Scientist: The target is a Trp operon repressor family protein from Bacillaceae, and the binder is a nanobody, each numbered sequentially along its chain.

Target: MMCCTKNKSFFEFSSEWGIYVDKKQANREQLFQAVLSLQTLEECIDFLTDLCTVQELAALEQRMEVARLLMNGHTYEMIEAETNARSTTISRVRKCLAKEQSGFQLAFDRLQKAERSQAH

Starting nanobody: QVQLQESGGGLVQPGGSLRLSCAASGRTISKYIVSWFRQAPGKEREFVATAFMADGEIFYADSVQGRFTVSRDNAKNTVYLQMNSLKPEDTAVYYCAIWGFFGGSSSTRYWGQGTQVTVSS

This is the structural model for those sequences.
């Protein structure tokens, strides 16, 4: 939901140079819009397994689990034992969680809400 | 549910020191993530320091590194921010916040009401 505060200047024009397009920003937005368009777990799996190598996907999964364990109050040693994450990976995730609003926190909050809509 | 109360703010001369306290009630803080933020007039709220209480790892903003220190007293369920070598740029309302999974997979963030720190000659 936080994406609504982004400015939308990807296709701004420069009067001196004609039409100016920031290709790097446009490519980044295309990726994020593709992710946003996915509607089912199967679609997410298909897209991400095509997009990522096995190793890249495993690394993303590992970072997500590290974030979850940090939010559950696990220590560095416990997280290393459970995930085999390197210290630099754990430190990077901590820095993301240190800021006021993190994408990990947003994602976990939404996952919790989805789980509560299902009977157990 | 957690309630947070900051205290220790005030007026201090440049180069001076203050210690802020963030006292928590309703839940122990020993396993959660505790942060200090500050907001100066006309500026966005900014990160100051974050402590991962379970293993004591602490991160500081570059602007306060070496001058500010986070510590805690678990018996009082309180986190401290020791602020040394204070500068006029440190003038702000300081907030503490606590978050983490409080018995589940969903996070809840609790904020204190803030305490004013003014550094001026």

How does the nanobody sit?

Colleague: It lies across a mostly helical surface. CDR2 meets the target's Leu70, Arg94 and Lys95, CDR3 reaches the target's Met71 and Gln105, and framework residues surround the target's Glu100. All structures and binding effects here are computed rather than measured, and may be mistaken.

Scientist: The first trial is Phe59Leu + Ser105Glu. Phe59 in CDR2 rests on the target's Arg94 and Lys95, while Ser105 in CDR3 grazes its Gln112. What happens?

Colleague: The variant is predicted to bind more tightly and becomes the running best. Leu59 keeps both partners, and Glu105 makes no lasting contact. Leucine may fit the hydrocarbon stems of those basic residues better, but either edit could be responsible.

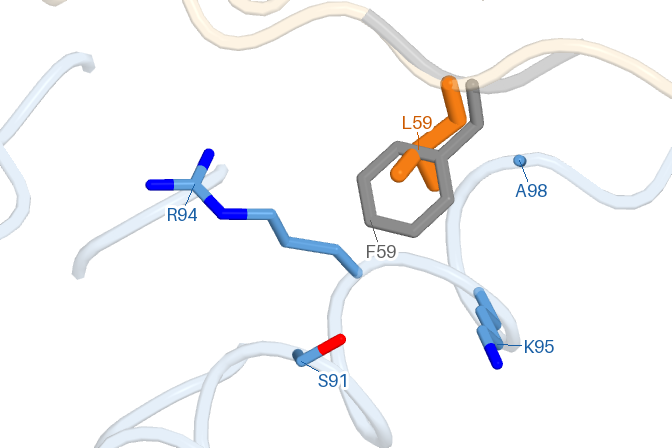
Phe59Leu beside the target's Arg94 and Lys95, with the old side chain gray, the new one orange and target residues blue. Each close-up shows one of several predicted models, with close polar atoms joined by dashes; some don't hold up in repeat predictions, and the text doesn't count them.

Scientist: What about Asp55Asn + Arg109Tyr? Asp55 in CDR2 touches the target's Thr75, hydrogen-bonds to its Tyr76 backbone and forms a salt bridge with its Arg94. Arg109 in CDR3 hydrogen-bonds to the target's backbone at Leu97, Lys99 and Glu100.

Colleague: Predicted binding is far weaker, with no reliable pose. Asparagine cannot form the salt bridge, and tyrosine lacks arginine's several hydrogen-bond donors. Either loss might suffice.

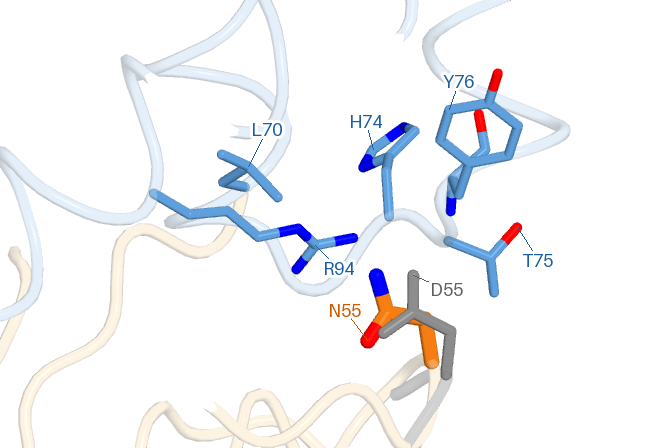
Asp55Asn, overlaid on the earlier pose, near the target's Thr75, Tyr76 and Arg94.

Scientist: Take Phe52Leu + Phe101Tyr. Phe52 in CDR2 contacts the target's Leu70, Arg94 and Leu97. Phe101 in CDR3 lies against the target's Met71, Asn72, Phe108 and Gln112, with a backbone hydrogen bond to Met71.

Colleague: This pair is predicted to bind much more weakly, and its placement is uncertain. Leucine may underfill one site, or the hydroxyl may disturb the other.

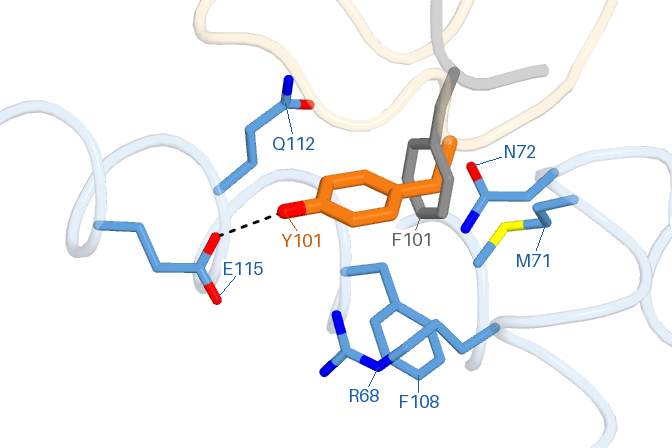
Phe101Tyr among the target's Met71, Asn72, Phe108 and Gln112.

Scientist: And Phe52Ile + Phe101Ile, replacing the same rings on the target's Leu70 and Met71?

Colleague: It is expected to bind far more weakly, again without a dependable pose. Isoleucine is nonpolar but branched, so at least one site probably needs a broad, flat surface.

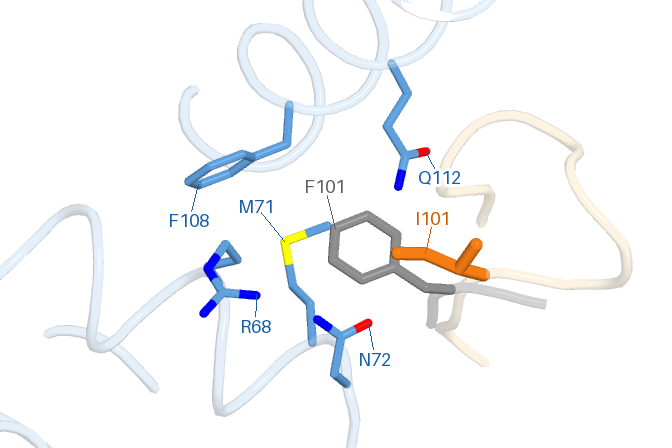
Phe101Ile near the target's Arg68, Met71 and Phe108.

Scientist: How does Phe52Tyr fare alone, where the ring meets the target's Leu70, Arg94 and Leu97?

Colleague: It is predicted to bind more weakly. Tyr52 keeps Leu70 and Arg94 and hydrogen-bonds to the Arg94 backbone, but loses Leu97. The bond may not repay the cost of burying a hydroxyl.

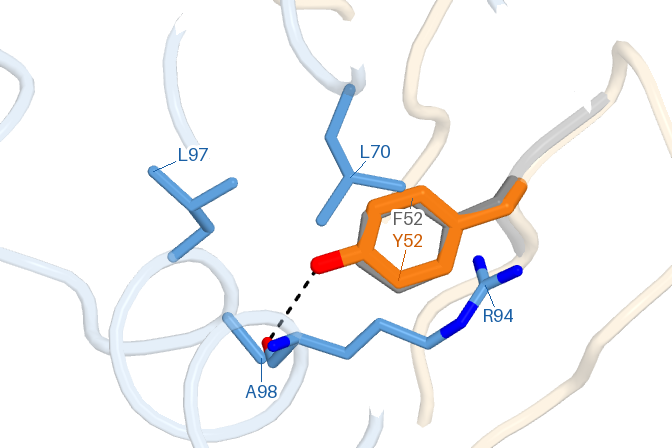
Phe52Tyr beside the target's Leu70, Arg94 and Leu97.

Scientist: Consider Trp99Val + Ser106Thr, both in CDR3. Trp99 covers the target's Met71, Leu97, Ser102 and Gln105, and Ser106 skims its Asp109 and Gln112.

Colleague: The prediction is weaker binding. Val99 retains only Met71 and Gln105, and Thr106 stays peripheral. Valine may be too short for this patch, though its effect isn't isolated.

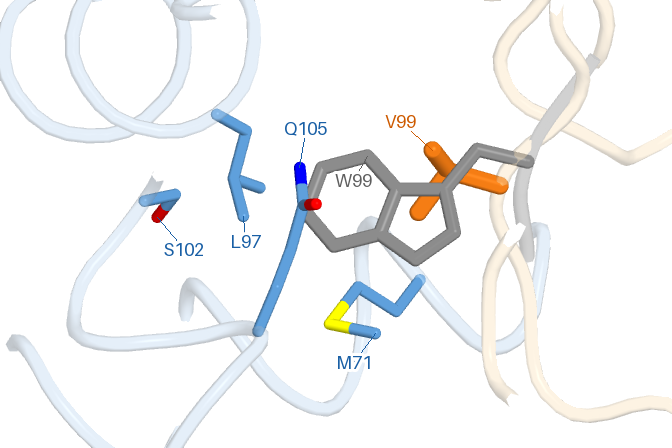
Trp99Val with the target's Met71, Leu97, Ser102 and Gln105.

Scientist: What of Ile33Pro + Gly104Arg? Ile33 in CDR1 brushes the target's Leu70 and Met71, and the backbone of Gly104 in CDR3 hydrogen-bonds to its Arg116.

Colleague: Modelled binding is much weaker, and no convincing pose emerges. Proline could distort the backbone, while arginine removes glycine's flexibility and puts positive charge near Arg116.

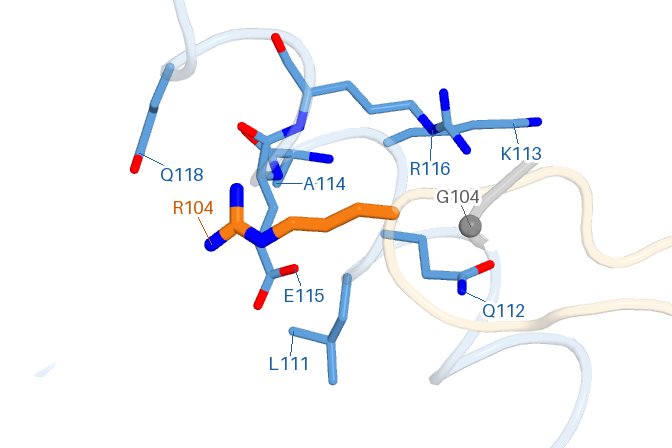
Gly104Arg, overlaid on the earlier pose, near the target's Gln112, Lys113 and Arg116.

Scientist: Next is Ser107Thr in CDR3, where the serine's backbone hydrogen-bonds to the target's Gln105.

Colleague: It is predicted to bind about as tightly, so the running best stands. Thr107 keeps that bond, adds one to the target's Asp109 and touches its Met71. The extra contacts bring no evident benefit.

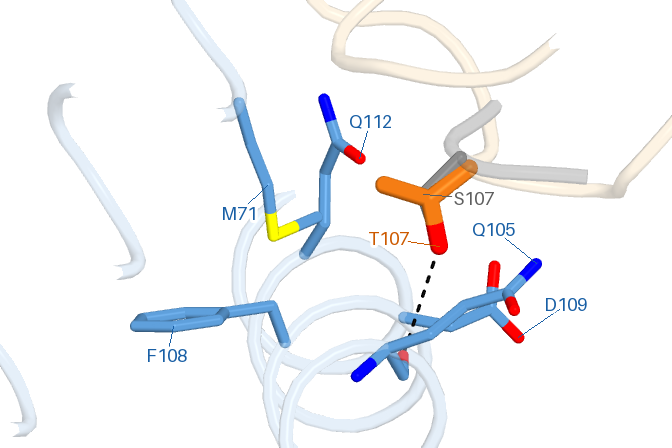
Ser107Thr beside the target's Met71, Gln105 and Asp109.

Scientist: And Ser106Asn + Arg109Phe? Ser106 lightly touches the target's Asp109 and Gln112, while Arg109 bonds to the target's backbone around Lys99.

Colleague: The pair is computed to bind far more weakly, with no trustworthy placement. Phenylalanine's ring cannot donate those hydrogen bonds, making it the likelier cause, although Asn106 may contribute.

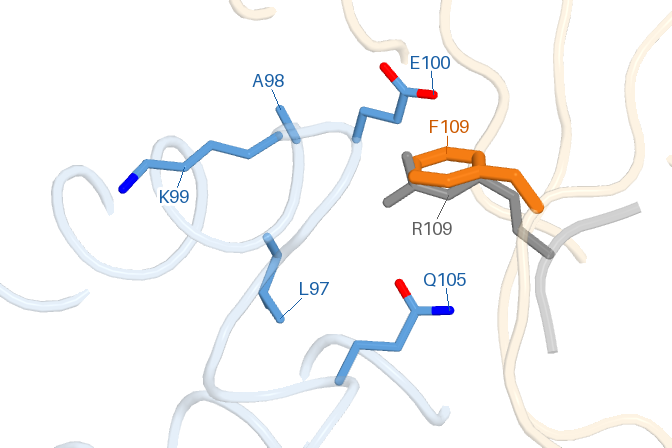
Arg109Phe near the target's Leu97, Lys99 and Glu100.

Scientist: What does Asp55Tyr do, at the contact with the target's Thr75, Tyr76 and Arg94?

Colleague: On its own, it is predicted to bind much more weakly and leaves the pose unresolved. A small carboxylate that pairs with Arg94 and accepts a backbone hydrogen bond seems hard to replace with a bulky neutral ring.

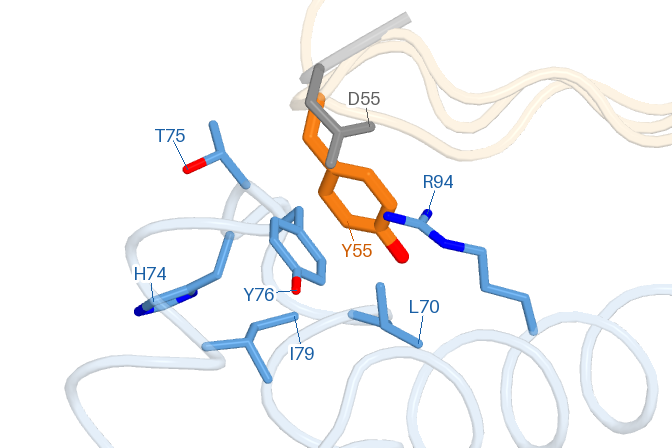
Asp55Tyr, overlaid on the earlier pose, near the target's Thr75, Tyr76 and Arg94.

Scientist: Now Lys31Gly + Met53Leu. Lys31 in CDR1 grazes the target's Asn72 and Gly73, and Met53 in CDR2 has no consistent partner.

Colleague: This design is predicted to bind more tightly and takes over as the running best. Gly31 only skims Gly73 and Leu53 makes no steady contact, so direct contacts don't explain it. The effect may be indirect: the binder's Thr108 gains the target's Met71 and Asp109, while Trp99 leaves Met71 and Leu97.

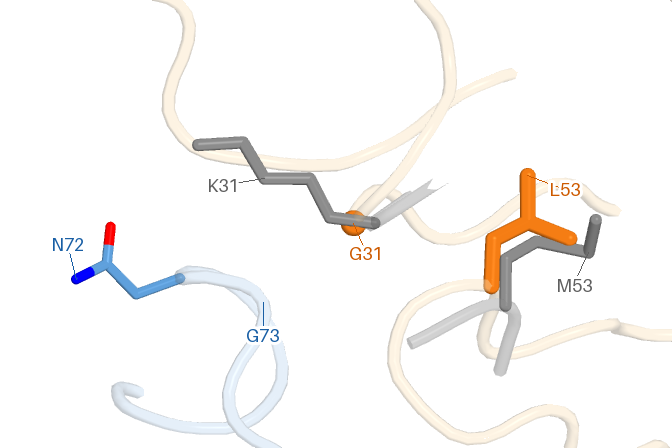
Lys31Gly + Met53Leu, with the target's Asn72 and Gly73.

Scientist: Suppose we restore two starting residues with Leu59Phe + Glu105Ser. Leu59 rests on the target's Arg94 and Lys95, and Glu105's backbone now hydrogen-bonds to its Gln112 and Arg116.

Colleague: Binding is predicted to weaken. Phe59 keeps the same partners, but Ser105 only brushes the target. That supports the earlier pair of edits without separating them.

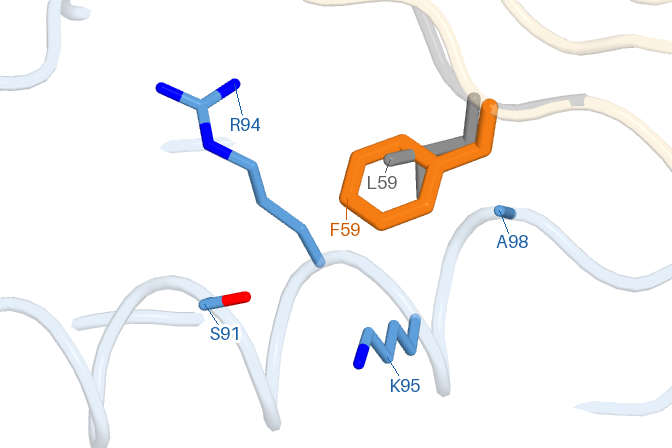
Leu59Phe beside the target's Arg94 and Lys95.

Scientist: What about Leu59Tyr alone, against the target's Arg94 and Lys95?

Colleague: It is predicted to bind far more weakly. Tyr59 keeps both and adds a hydrogen bond to the target's Ser91, yet the binder's Ile33 and Thr108 lose the target's Met71. A larger side chain here may shift how the whole nanobody sits.

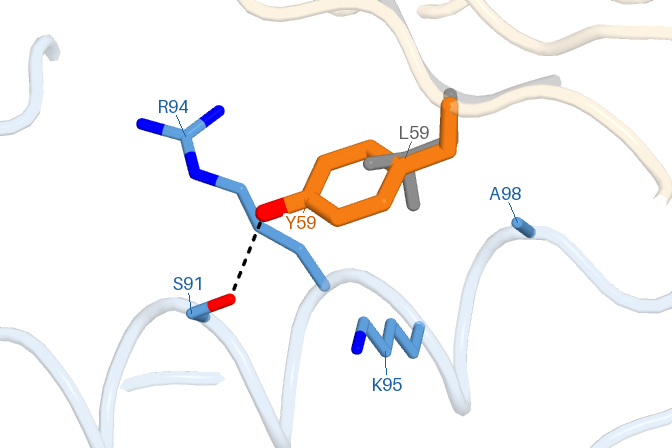
Leu59Tyr near the target's Ser91, Arg94 and Lys95.

Scientist: Take Ala54Lys + Trp99Ser. Ala54 in CDR2 sits on the target's Gly73, and Trp99 now touches its Glu100 and Gln105.

Colleague: Much weaker binding is predicted. Lys54 adds contact with the target's Thr75, while Ser99 makes just a hydrogen bond to Gln105. Lost nonpolar bulk is a plausible cause, but so is the new lysine.

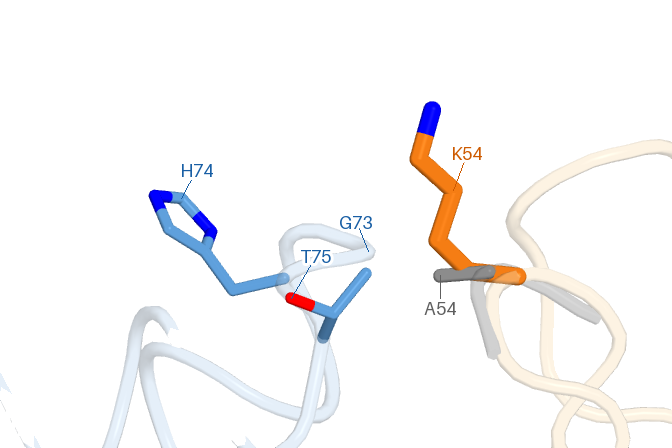
Ala54Lys beside the target's Gly73, His74 and Thr75.

Scientist: How does Phe52Tyr behave in this running best, where the ring still meets the target's Leu70, Arg94 and Leu97?

Colleague: Here it is expected to bind far more weakly. Tyr52 again loses Leu97 and bonds to the Arg94 backbone, and the binder's Thr108 comes off the target's Met71. The hydroxyl seems unwelcome in both backgrounds.

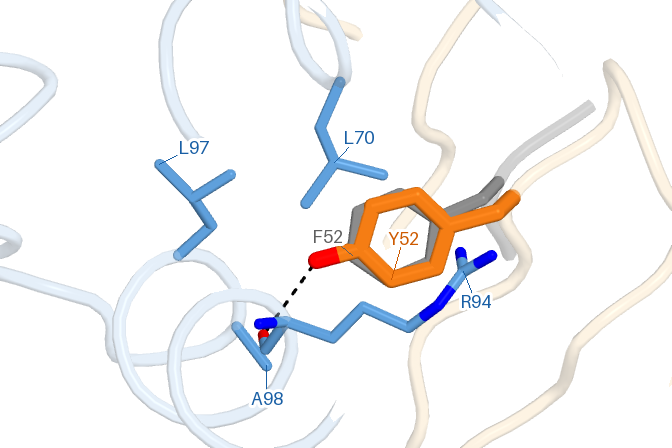
Phe52Tyr among the target's Leu70, Arg94, Leu97 and Ala98.

Scientist: And Trp99Leu, with the tryptophan against the target's Glu100 and Gln105?

Colleague: The variant is predicted to bind more tightly, making it the running best. Leu99 touches the target's Met71, Leu97 and Gln105, although the binder's Phe52 gives up Leu97. Leucine probably fits this nonpolar patch more easily than tryptophan, while reaching farther than valine or serine.

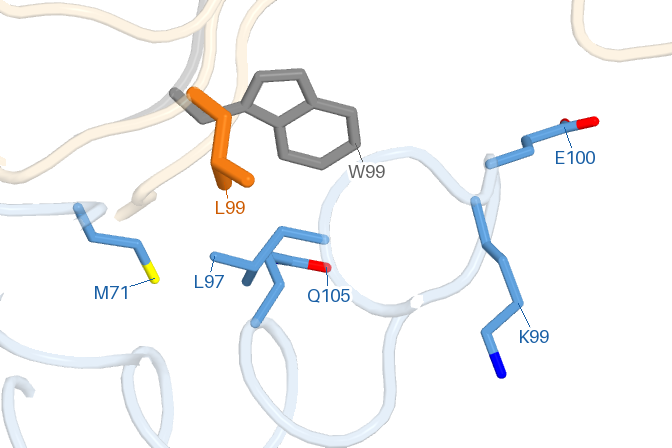
Trp99Leu beside the target's Met71, Leu97 and Gln105.

Scientist: Consider Phe52Leu + Arg109Ser. Phe52 lies on the target's Leu70 and Arg94, while Arg109 bonds to the target's Lys99 backbone and touches its Gln105.

Colleague: Predicted binding falls steeply, and no clear pose remains. Both replacements are smaller, so lost ring packing, lost polar reach or both could explain it.

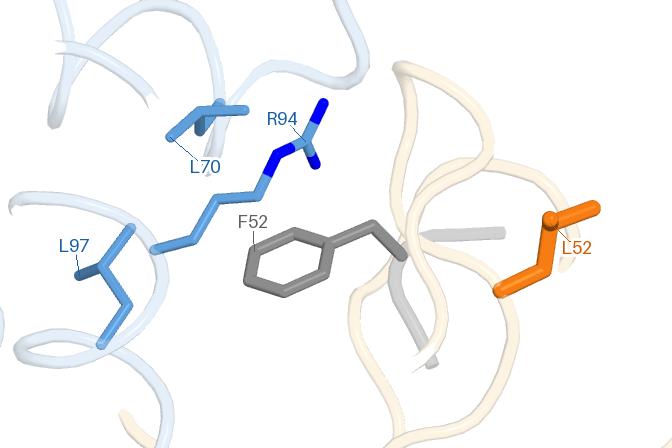
Phe52Leu, overlaid on the earlier pose, near the target's Leu70, Arg94 and Leu97.

Scientist: What about Ile33Ser? The isoleucine now rests against the target's Met71.

Colleague: It is predicted to bind far more weakly, with no credible placement. Serine probably leaves Met71 poorly covered, and may also give the neighboring binder loops less support.

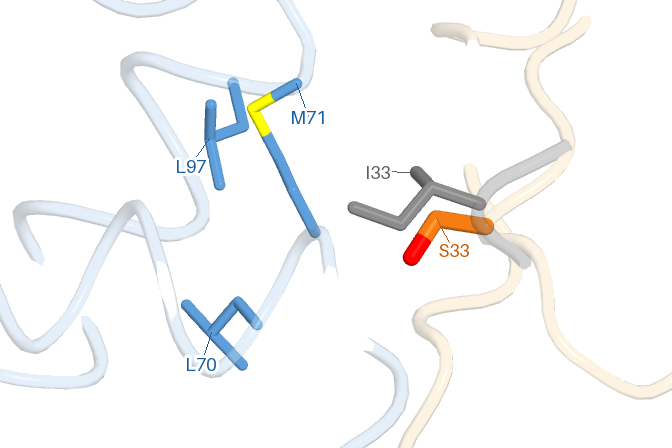
Ile33Ser, overlaid on the earlier pose, near the target's Leu70, Met71 and Leu97.

Scientist: Which design comes out best overall?

Colleague: The one carrying Lys31Gly + Met53Leu + Phe59Leu + Trp99Leu + Ser105Glu. It is predicted to bind far more tightly than the start, with a confidently modelled interface.

Its sequence is: QVQLQESGGGLVQPGGSLRLSCAASGRTISGYIVSWFRQAPGKEREFVATAFLADGEILYADSVQGRFTVSRDNAKNTVYLQMNSLKPEDTAVYYCAILGFFGGESSTRYWGQGTQVTVSS

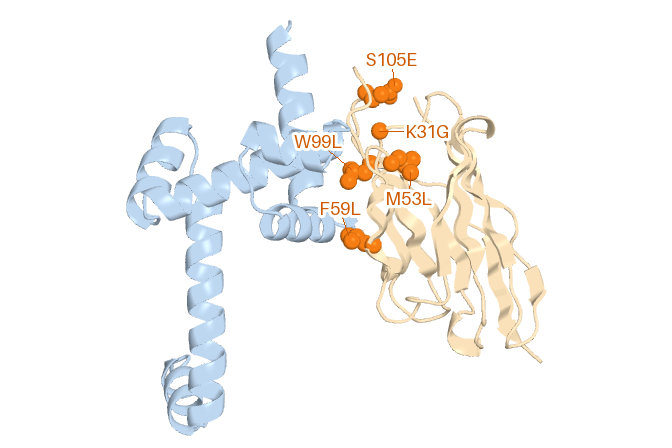
The final complex, with the target pale blue, the binder pale orange and side chains that differ from the start as orange spheres.

Scientist: So what does this target want from a binder?

Colleague: The predictions favor well-fitted nonpolar side chains around the target's Leu70, Met71 and Leu97: isoleucine at binder position 33, phenylalanine at 52 and leucine at 99. Leucine at 59 suits the stems of the target's Arg94 and Lys95, and the binder's Asp55 supplies a small acidic partner for Arg94.

The binder's Phe101, on the target's Met71 and Phe108, and Arg109, reaching the target's Lys99 backbone, also look worth keeping, though they were only replaced alongside other edits. Gly31, Leu53 and Glu105 likewise have support only in pairs. The framework's Phe37, Arg45 and Trp111 surround the target's Glu100, but went untested.

The predictions argue against tyrosine at binder positions 52, 55 and 59, serine at 33 and, less certainly, very short side chains at 99. An added hydrogen bond is no guarantee of improvement here, where fit appears to matter more.